# Supplementary Note: Interface Chemistry of a Helical Minibinder on a DUF985 Domain-Containing Protein

## The starting design and its seat on the target

The target is a DUF985 domain-containing protein from Bacteroidota, and the sequence shown may be only one domain of it. The starting design is a 67-residue minibinder that lays two helices across the target, with a short third helix at the edge. Everything said here about structure or binding comes from a structure prediction model; none of it has been measured in a laboratory.

Target sequence: MQFSAIDYINNLKLLPHPEGGYYKETYRSSSLIEGNGEFPCGRAFATAIYFLIEANNFSAFHKIKSDETWHFYGGSALEVIELDVFGKLTSTVVGPDILNGQLLQYTVAAGNWFASRVLNGAPFSLVGCTVAPGFDFRDFEMAQRQDLLNSFPKYSDIITALTR

Starting binder sequence: NEDDKRPLTPEQEAAAKALHQEFIADMRAKSGLPPEPTEAERAKDDRMYESVRDSYRRLPALERRSQ

Folding the sequences together gives this model.
Amino acid sequence: MQFSAIDYINNLKLLPHPEGGYYKETYRSSSLIEGNGEFPCGRAFATAIYFLIEANNFSAFHKIKSDETWHFYGGSALEVIELDVFGKLTSTVVGPDILNGQLLQYTVAAGNWFASRVLNGAPFSLVGCTVAPGFDFRDFEMAQRQDLLNSFPKYSDIITALTR
Amino acid sequence: NEDDKRPLTPEQEAAAKALHQEFIADMRAKSGLPPEPTEAERAKDDRMYESVRDSYRRLPALERRSQ
Repeated sequence: MQFSAIDYINNLKLLPHPEGGYYKETYRSSSLIEGNGEFPCGRAFATAIYFLIEANNFSAFHKIKSDETWHFYGGSALEVIELDVFGKLTSTVVGPDILNGQLLQYTVAAGNWFASRVLNGAPFSLVGCTVAPGFDFRDFEMAQRQDLLNSFPKYSDIITALTR
Repeated sequence: NEDDKRPLTPEQEAAAKALHQEFIADMRAKSGLPPEPTEAERAKDDRMYESVRDSYRRLPALERRSQ
């Protein structure tokens, strides 16, 4: 059984995400962390979403304070691109082809800039994203293109492609 | 880039703005933030909307005419 992007968007009631693509929060723990030097009090222990990206769009570079794990659900493989604090760029493919280097799940480390796009021009990817400690809008930061270009000038092409 | 085939219609734009405001309000509530944003937060939210407004084209209400 195969569903189109619009089938998923309509039936899972997905909404646009500011980074690009479509999402729906499916889980937010009712328990809140006590807080520590890394995180203020009041974050959920964990959150989870559905996330869908189509070929004519991308998830623009952004960062959060928590680790984020991507889980492949359907459609095509998805490329996750990261820029770490040392200026190293990496690309990881999340998808079903485990015999050819794709990962069914992959964790983006807290504080990395990360973006994603559908691999090979296919129509869409559907994934899950889990964040622990849970997603908090105060931690969410969209990259500004010029700032990122200034910080990582040797990656100007990929930054231009994956920012708005 | 953020190039698009055509701009949203006025009806689509109004619907997109309403849904974006619902997104912002929901995120603020889940984060325990006051319902009224500061001036700086409003400017950031407006820039965010402008950068993703074409994503709202695919919502069921906005997609009905393209199907």

In the starting model, the binder's first helix faces a target loop and short helix around Phe135, Phe137 and Arg138. Binder Ile24 and Met27 pack there, Lys30 forms a salt bridge with target Glu25, and Ser31 hydrogen-bonds around Asp136 and Phe137. The binder's second helix runs over target Pro16 and Pro18 through Met48, Val52, Ser55 and Tyr56, and Ser51 reaches target Arg164. Each mutant below is compared with the parent, meaning the best design so far.

## The amino-terminal loop and the first helix

The first mutant carries Glu2Arg, in the loop that precedes helix 1. The model ranks it level with the parent, so the starting design stays. Neither the original glutamate nor the new arginine has a steady contact with the target. Reversing a charge this far from the interface probably gives the target little to respond to.

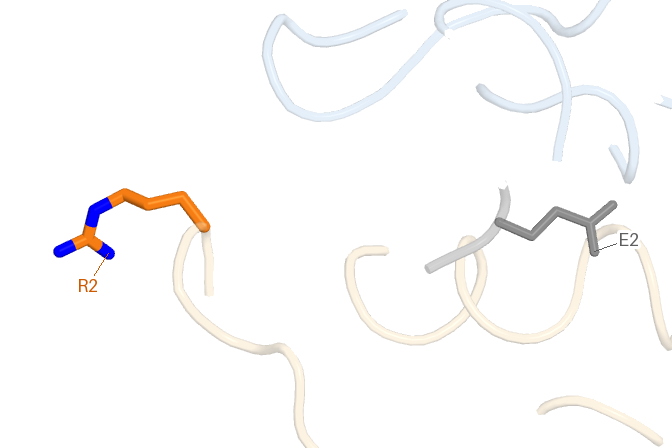
Close-up of Glu2Arg, with the old side chain in gray and the new one in orange; no target residue is close enough to be drawn. Each close-up shows one of several predicted models, with close polar atoms joined by dashes; only those that persist from model to model count as bonds in the text.

The next mutant makes the change Met27Glu, in the middle of helix 1. It is expected to be a stronger binder and becomes the new parent. Methionine packs on target Phe135 and Phe137; glutamate keeps both contacts and adds a hydrogen bond to target Tyr23. A polar side chain that can bond to the tyrosine while still lying against the phenylalanines may suit this mixed surface. The whole pose also shifts, however, and Ser31 loses some of its hydrogen bonds, so the gain cannot be pinned on the new bond alone.

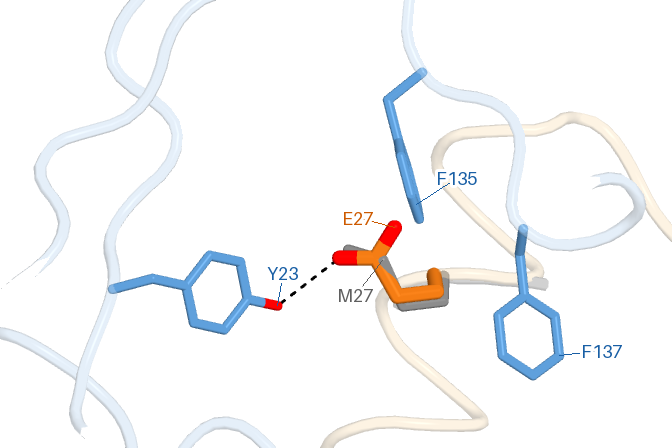
Close-up of Met27Glu beside target Tyr23, Phe135 and Phe137.

## The second helix beside Pro18 and Met142

Val52Phe enlarges a side chain on the inner face of helix 2. By the model, this mutant is about as likely to bind as the parent, which is kept. Valine packs on target Pro18 and Met142. Phenylalanine holds Pro18, gives up Met142 and spreads onto Pro16 and His17, while binder Ser55 loses its hydrogen bond to the backbone of Pro18. The larger ring seems to trade contacts rather than add to them.

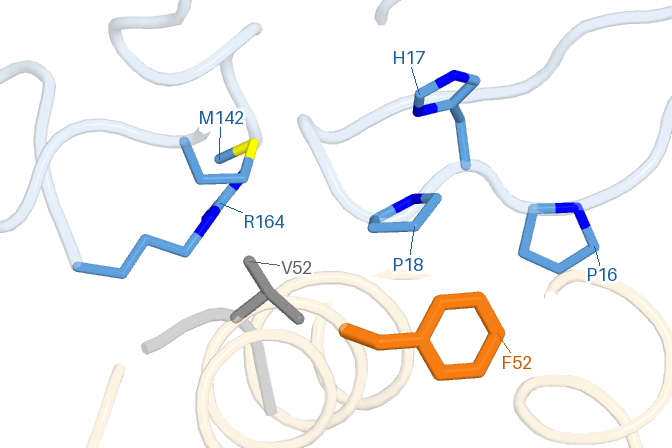
Close-up of Val52Phe with target Pro16, His17, Pro18, Met142 and Arg164.

One turn earlier on the same helix, Met48Trp replaces a flexible side chain with a broad aromatic one. The score barely separates this mutant from the parent, and methionine stays. Met48 packs on target Phe137, Phe140 and Met142; tryptophan retains all three and adds Pro18. Against that, binder Phe23 leaves Phe137 and Val52 leaves Met142, so the extra bulk may simply displace its neighbors.

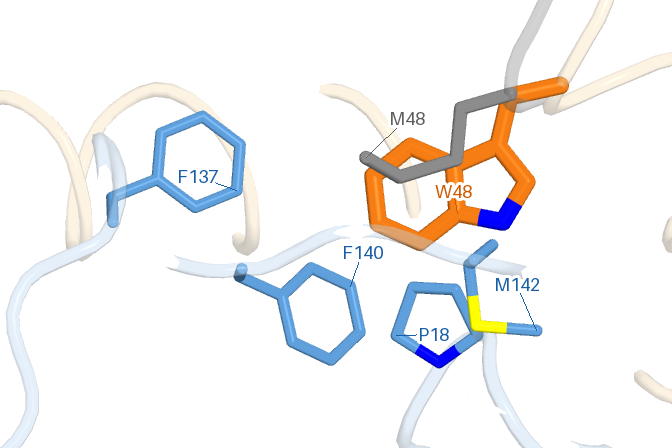
Close-up of Met48Trp with target Pro18, Phe137, Phe140 and Met142.

## The end of the first helix and the loop beyond

Ser31Asp puts a negative charge near the end of helix 1. The predicted loss is large, and the change is dropped. In the parent, the serine side chain hydrogen-bonds to the backbone of target Phe137. With aspartate, the model no longer settles on a placement it trusts, so there are no new contacts to read. Target Asp136 lies close by, and repulsion between like charges is a plausible cause.

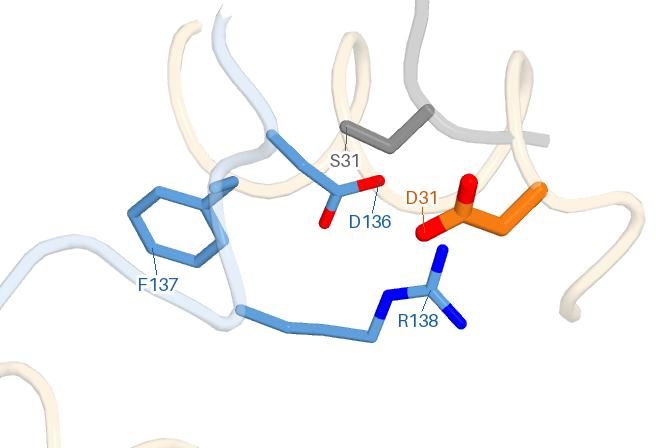
Close-up of Ser31Asp, laid onto the earlier design's pose, with target Asp136, Phe137 and Arg138.

Leu33Phe alters the loop just after helix 1. This mutant is far inferior to the parent by the score, and leucine is retained. Leu33 packs on target Arg138, whereas the phenylalanine version again leaves the model without a dependable pose. The ring may be too large for this spot, although without a trusted model that remains a guess.

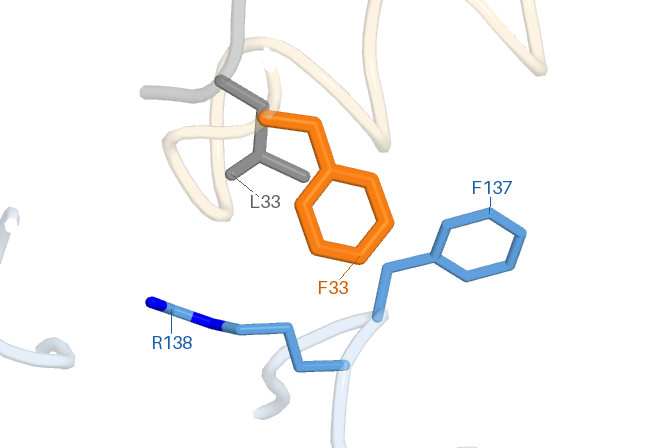
Close-up of Leu33Phe with target Phe137 and Arg138.

## Both helices around the proline strand

Ser55Asn lengthens a polar side chain on helix 2. The modelled interface improves, and the mutant becomes the parent. Serine hydrogen-bonds to the backbone of target Pro18 and packs on Arg164. Asparagine preserves both contacts and adds hydrogen bonds to the backbone of His17 and to the side chains of Asn57 and Arg164. Its greater length and its amide group likely let it serve several polar partners at once, which appears to outweigh the loss of packing by Leu19, His20 and Tyr56 on the prolines.

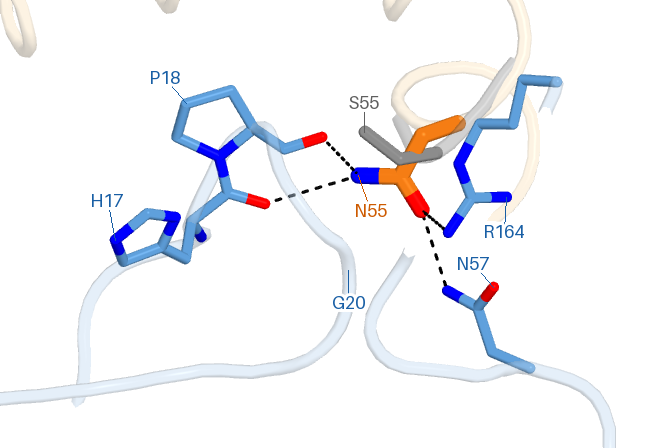
Close-up of Ser55Asn with target His17, Pro18, Gly20, Asn57 and Arg164.

Leu19Phe enlarges a residue in the first half of helix 1. It is expected to be a weaker binder, so the parent stands. Leucine only grazes target Pro16, while phenylalanine packs firmly on it. Elsewhere, binder Phe23 loses His17, Glu27 loses its hydrogen bond to Tyr23 and Lys30 stops packing on Glu25. The added bulk probably costs more around it than it earns at Pro16.

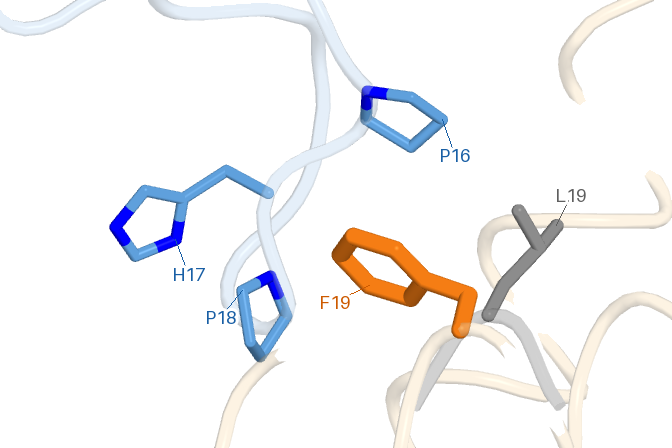
Close-up of Leu19Phe with target Pro16, His17 and Pro18.

Val52Ala trims the position where phenylalanine was tried earlier. The model makes this mutant more likely to bind than the parent, and alanine is carried forward. Valine touches target Pro18 and Met142; alanine keeps only Pro18, while binder Met48 now packs on Pro18 as well. Asn55 meanwhile loses its hydrogen bonds to Arg164 and to the backbone of Pro18. A small side chain may relieve crowding, but the contacts listed do not fully account for the gain.

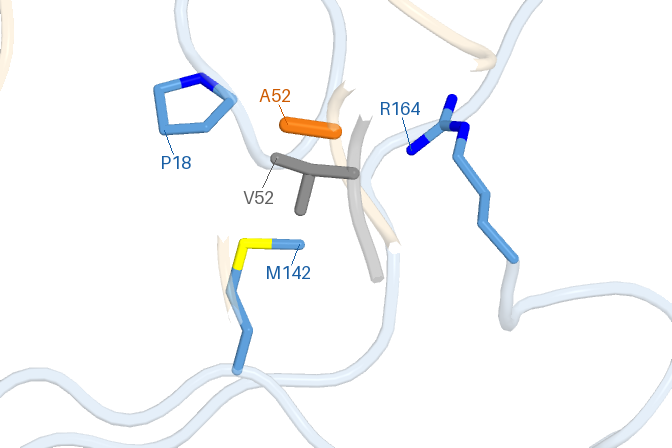
Close-up of Val52Ala with target Pro18, Met142 and Arg164.

Met48Trp is then tried again, now in a parent that carries Asn55 and Ala52. This time the mutant is inferior by the score, and methionine remains. Both side chains pack on the same four target residues, Pro18, Phe137, Phe140 and Met142, so tryptophan gains nothing directly. Around it, Phe23 loses Phe137, Glu27 loses its hydrogen bond to Tyr23, and Lys44 loses its hydrogen bond to the backbone of Phe140. As before, the larger side chain seems to disturb its surroundings.

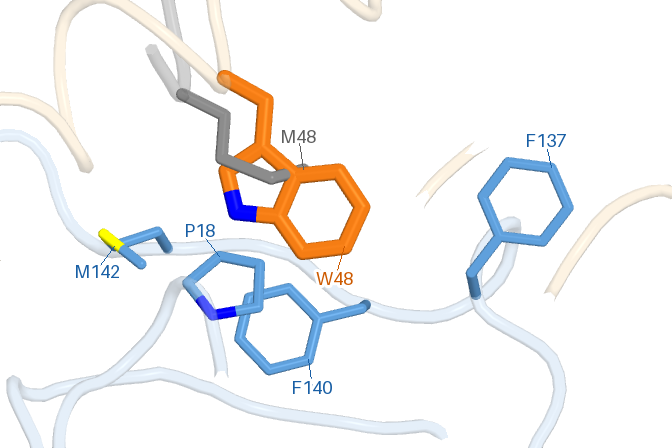
Close-up of Met48Trp in the later parent, with target Pro18, Phe137, Phe140 and Met142.

## The second helix from Lys44 to Tyr56

Lys44Arg exchanges one positive side chain for another near the start of helix 2. No clear difference in predicted binding follows, and lysine stays. Lysine hydrogen-bonds to the backbone of target Phe140; arginine does too, and also reaches the backbone of Phe137 and packs on that residue. The positive charge is the same in both, and the additional contacts earn no visible reward.

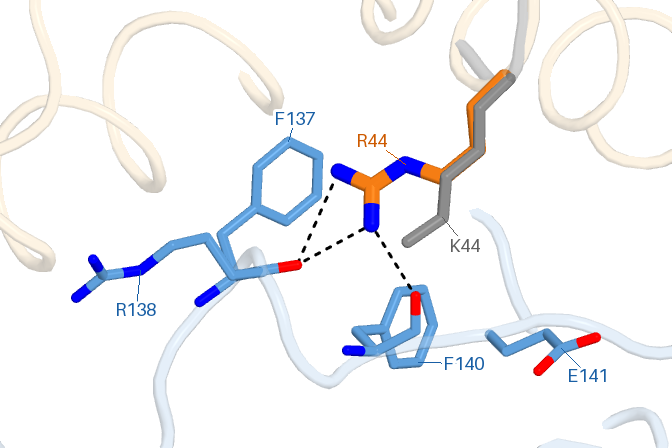
Close-up of Lys44Arg with target Phe137, Arg138, Phe140 and Glu141.

Tyr56Arg removes an aromatic ring from the far end of helix 2. A predicted loss results, and tyrosine is kept. Tyr56 packs on target Pro18, but arginine finds no steady partner, and neighboring Asn55 drops its hydrogen bond to the backbone of His17. An aromatic ring suits a proline surface well, and a charged, flexible chain is probably a poor substitute.

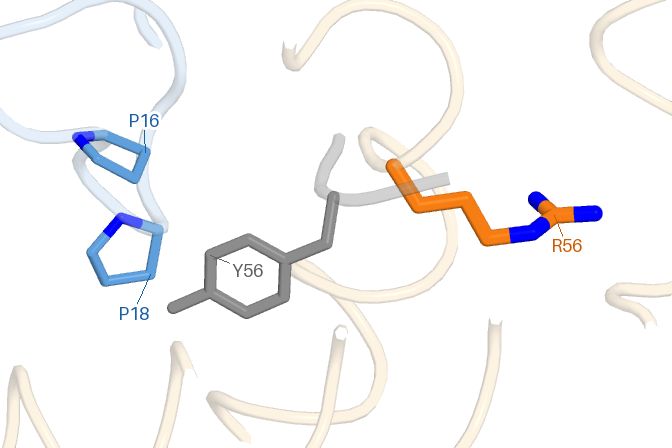
Close-up of Tyr56Arg with target Pro16 and Pro18.

Asn55Ser restores the original serine, now beside Ala52. The modelled interface deteriorates sharply, and asparagine stays. Asparagine bonds to the backbone of target His17 and to Asn57, and packs on Arg164. Serine keeps the Asn57 bond but loses the other two contacts, turning instead to Pro16 and Tyr22. The pose shifts as well, and Ala52 comes away from Pro18. The shorter side chain probably cannot hold the same set of partners.

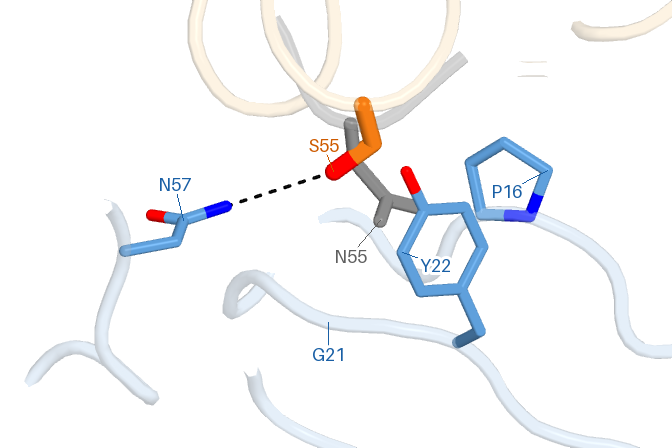
Close-up of Asn55Ser, the old binder laid onto the new pose, with target Pro16, Gly21, Tyr22 and Asn57.

Asn55Glu tests a longer, charged side chain at the same position. This mutant is roughly level with the parent, which is not replaced. Glutamate forms a salt bridge with target Arg164, hydrogen-bonds to Asn57 and packs on Gly20, but gives up the backbone of His17. Elsewhere, Lys30 loses its salt bridge with Glu25. Opposite charges suit Arg164, yet the exchange looks even overall.

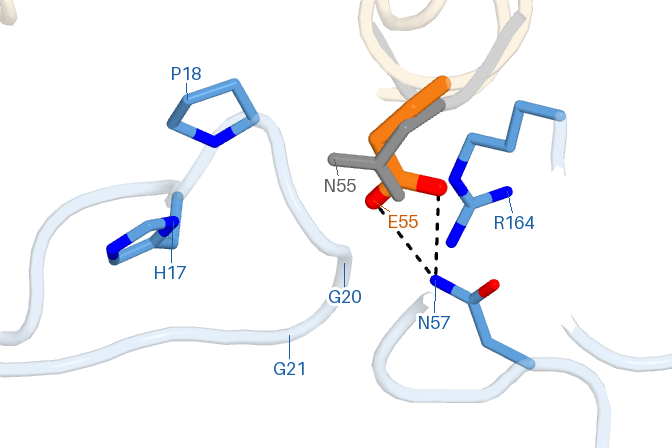
Close-up of Asn55Glu with target His17, Pro18, Gly20, Gly21, Asn57 and Arg164.

## The third helix and the rim of the interface

Glu63Ile places a greasy residue on helix 3. The prediction is essentially unchanged, and glutamate remains. Neither side chain holds a steady contact with the target, which likely explains the indifference.

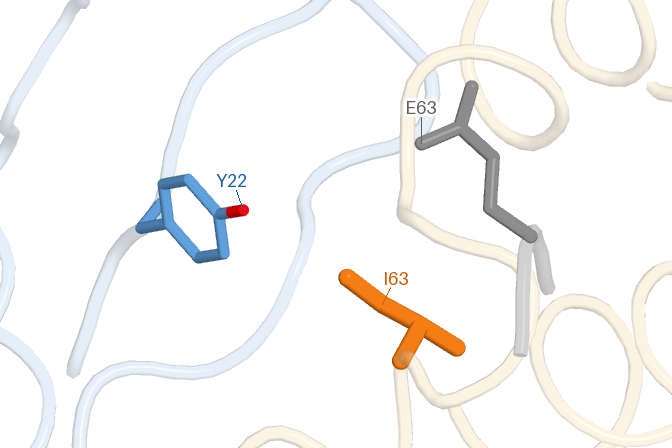
Close-up of Glu63Ile, the old binder laid onto the new pose, with target Tyr22.

Arg47Phe swaps charge for an aromatic ring on helix 2. The mutant is less likely to bind, by the model, and is set aside. Arginine merely brushes target Gln144; phenylalanine packs on it, while neighboring Met48 loses Met142. A greasy ring against a polar glutamine may be a poor exchange for that contact.

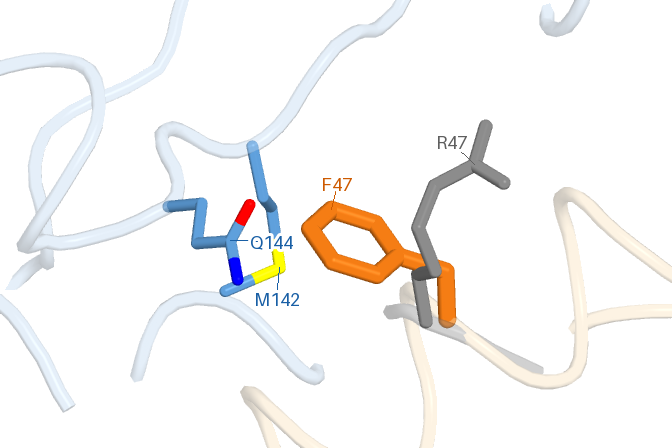
Close-up of Arg47Phe with target Met142 and Gln144.

Asp54Glu extends an acidic side chain on helix 2. The model sees no real difference, and aspartate is kept. Aspartate scarcely meets target Arg164, whereas glutamate packs on it. The charge is the same and the reach longer, but no salt bridge appears, which may be why little changes.

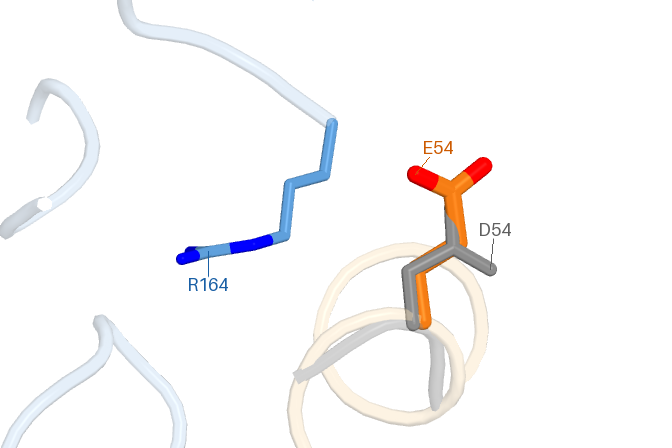
Close-up of Asp54Glu with target Arg164.

His20Phe makes helix 1 more greasy near target Pro18. It draws even with the parent and does not replace it. Histidine lightly touches Pro18 and phenylalanine packs on it, but binder Met48 lets go of the same proline. One contact seems to stand in for another.

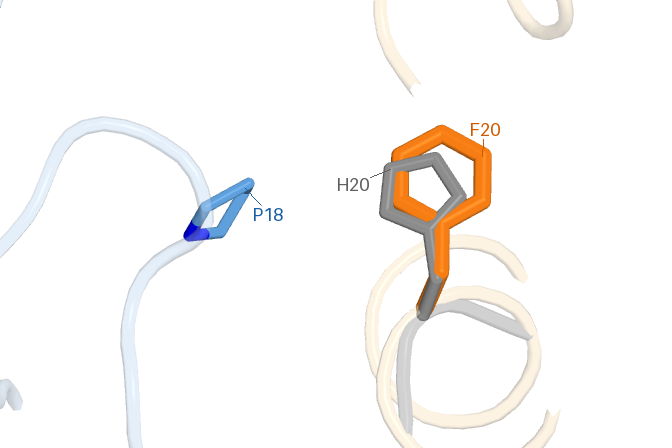
Close-up of His20Phe with target Pro18.

## The best design as a whole

The best design overall is the Val52Ala mutant, which combines Met27Glu, Ser55Asn and Val52Ala. It is predicted to be a far stronger binder than the starting design, and its modelled interface is confident.

Final binder sequence: NEDDKRPLTPEQEAAAKALHQEFIADERAKSGLPPEPTEAERAKDDRMYESARDNYRRLPALERRSQ

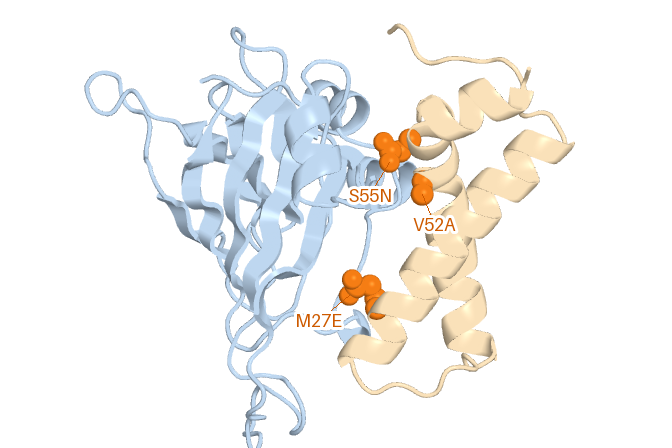
The whole final complex, with the target in pale blue, the binder in pale orange and the side chains that differ from the start as orange spheres.

## What this target wants from a binder

The predictions favor a first helix that meets target Phe137 with greasy side chains, as Phe23 and Ile24 do, though neither was varied. Position 27 favors glutamate over methionine, perhaps because it can pack and hydrogen-bond together, with the caveat that the pose moved. Position 31 favors a small, uncharged polar residue near Asp136, and position 33 favors leucine over a larger ring.

On the second helix, position 48 wants the flexible bulk of methionine; tryptophan never helps, and it hurts in the later parent. Position 52 does best with alanine, while phenylalanine brings no gain in an earlier parent. Position 55 needs a polar side chain long enough to engage Asn57 and Arg164: asparagine beats serine in two different parents, and glutamate roughly equals asparagine. Position 56 favors an aromatic ring against proline, and position 44 accepts either lysine or arginine.

The main things to avoid are a negative charge at position 31 and added bulk at positions 19, 33 and 47. New contacts alone are a weak guide, since several mutants gain them without any predicted benefit, often while neighboring residues lose theirs.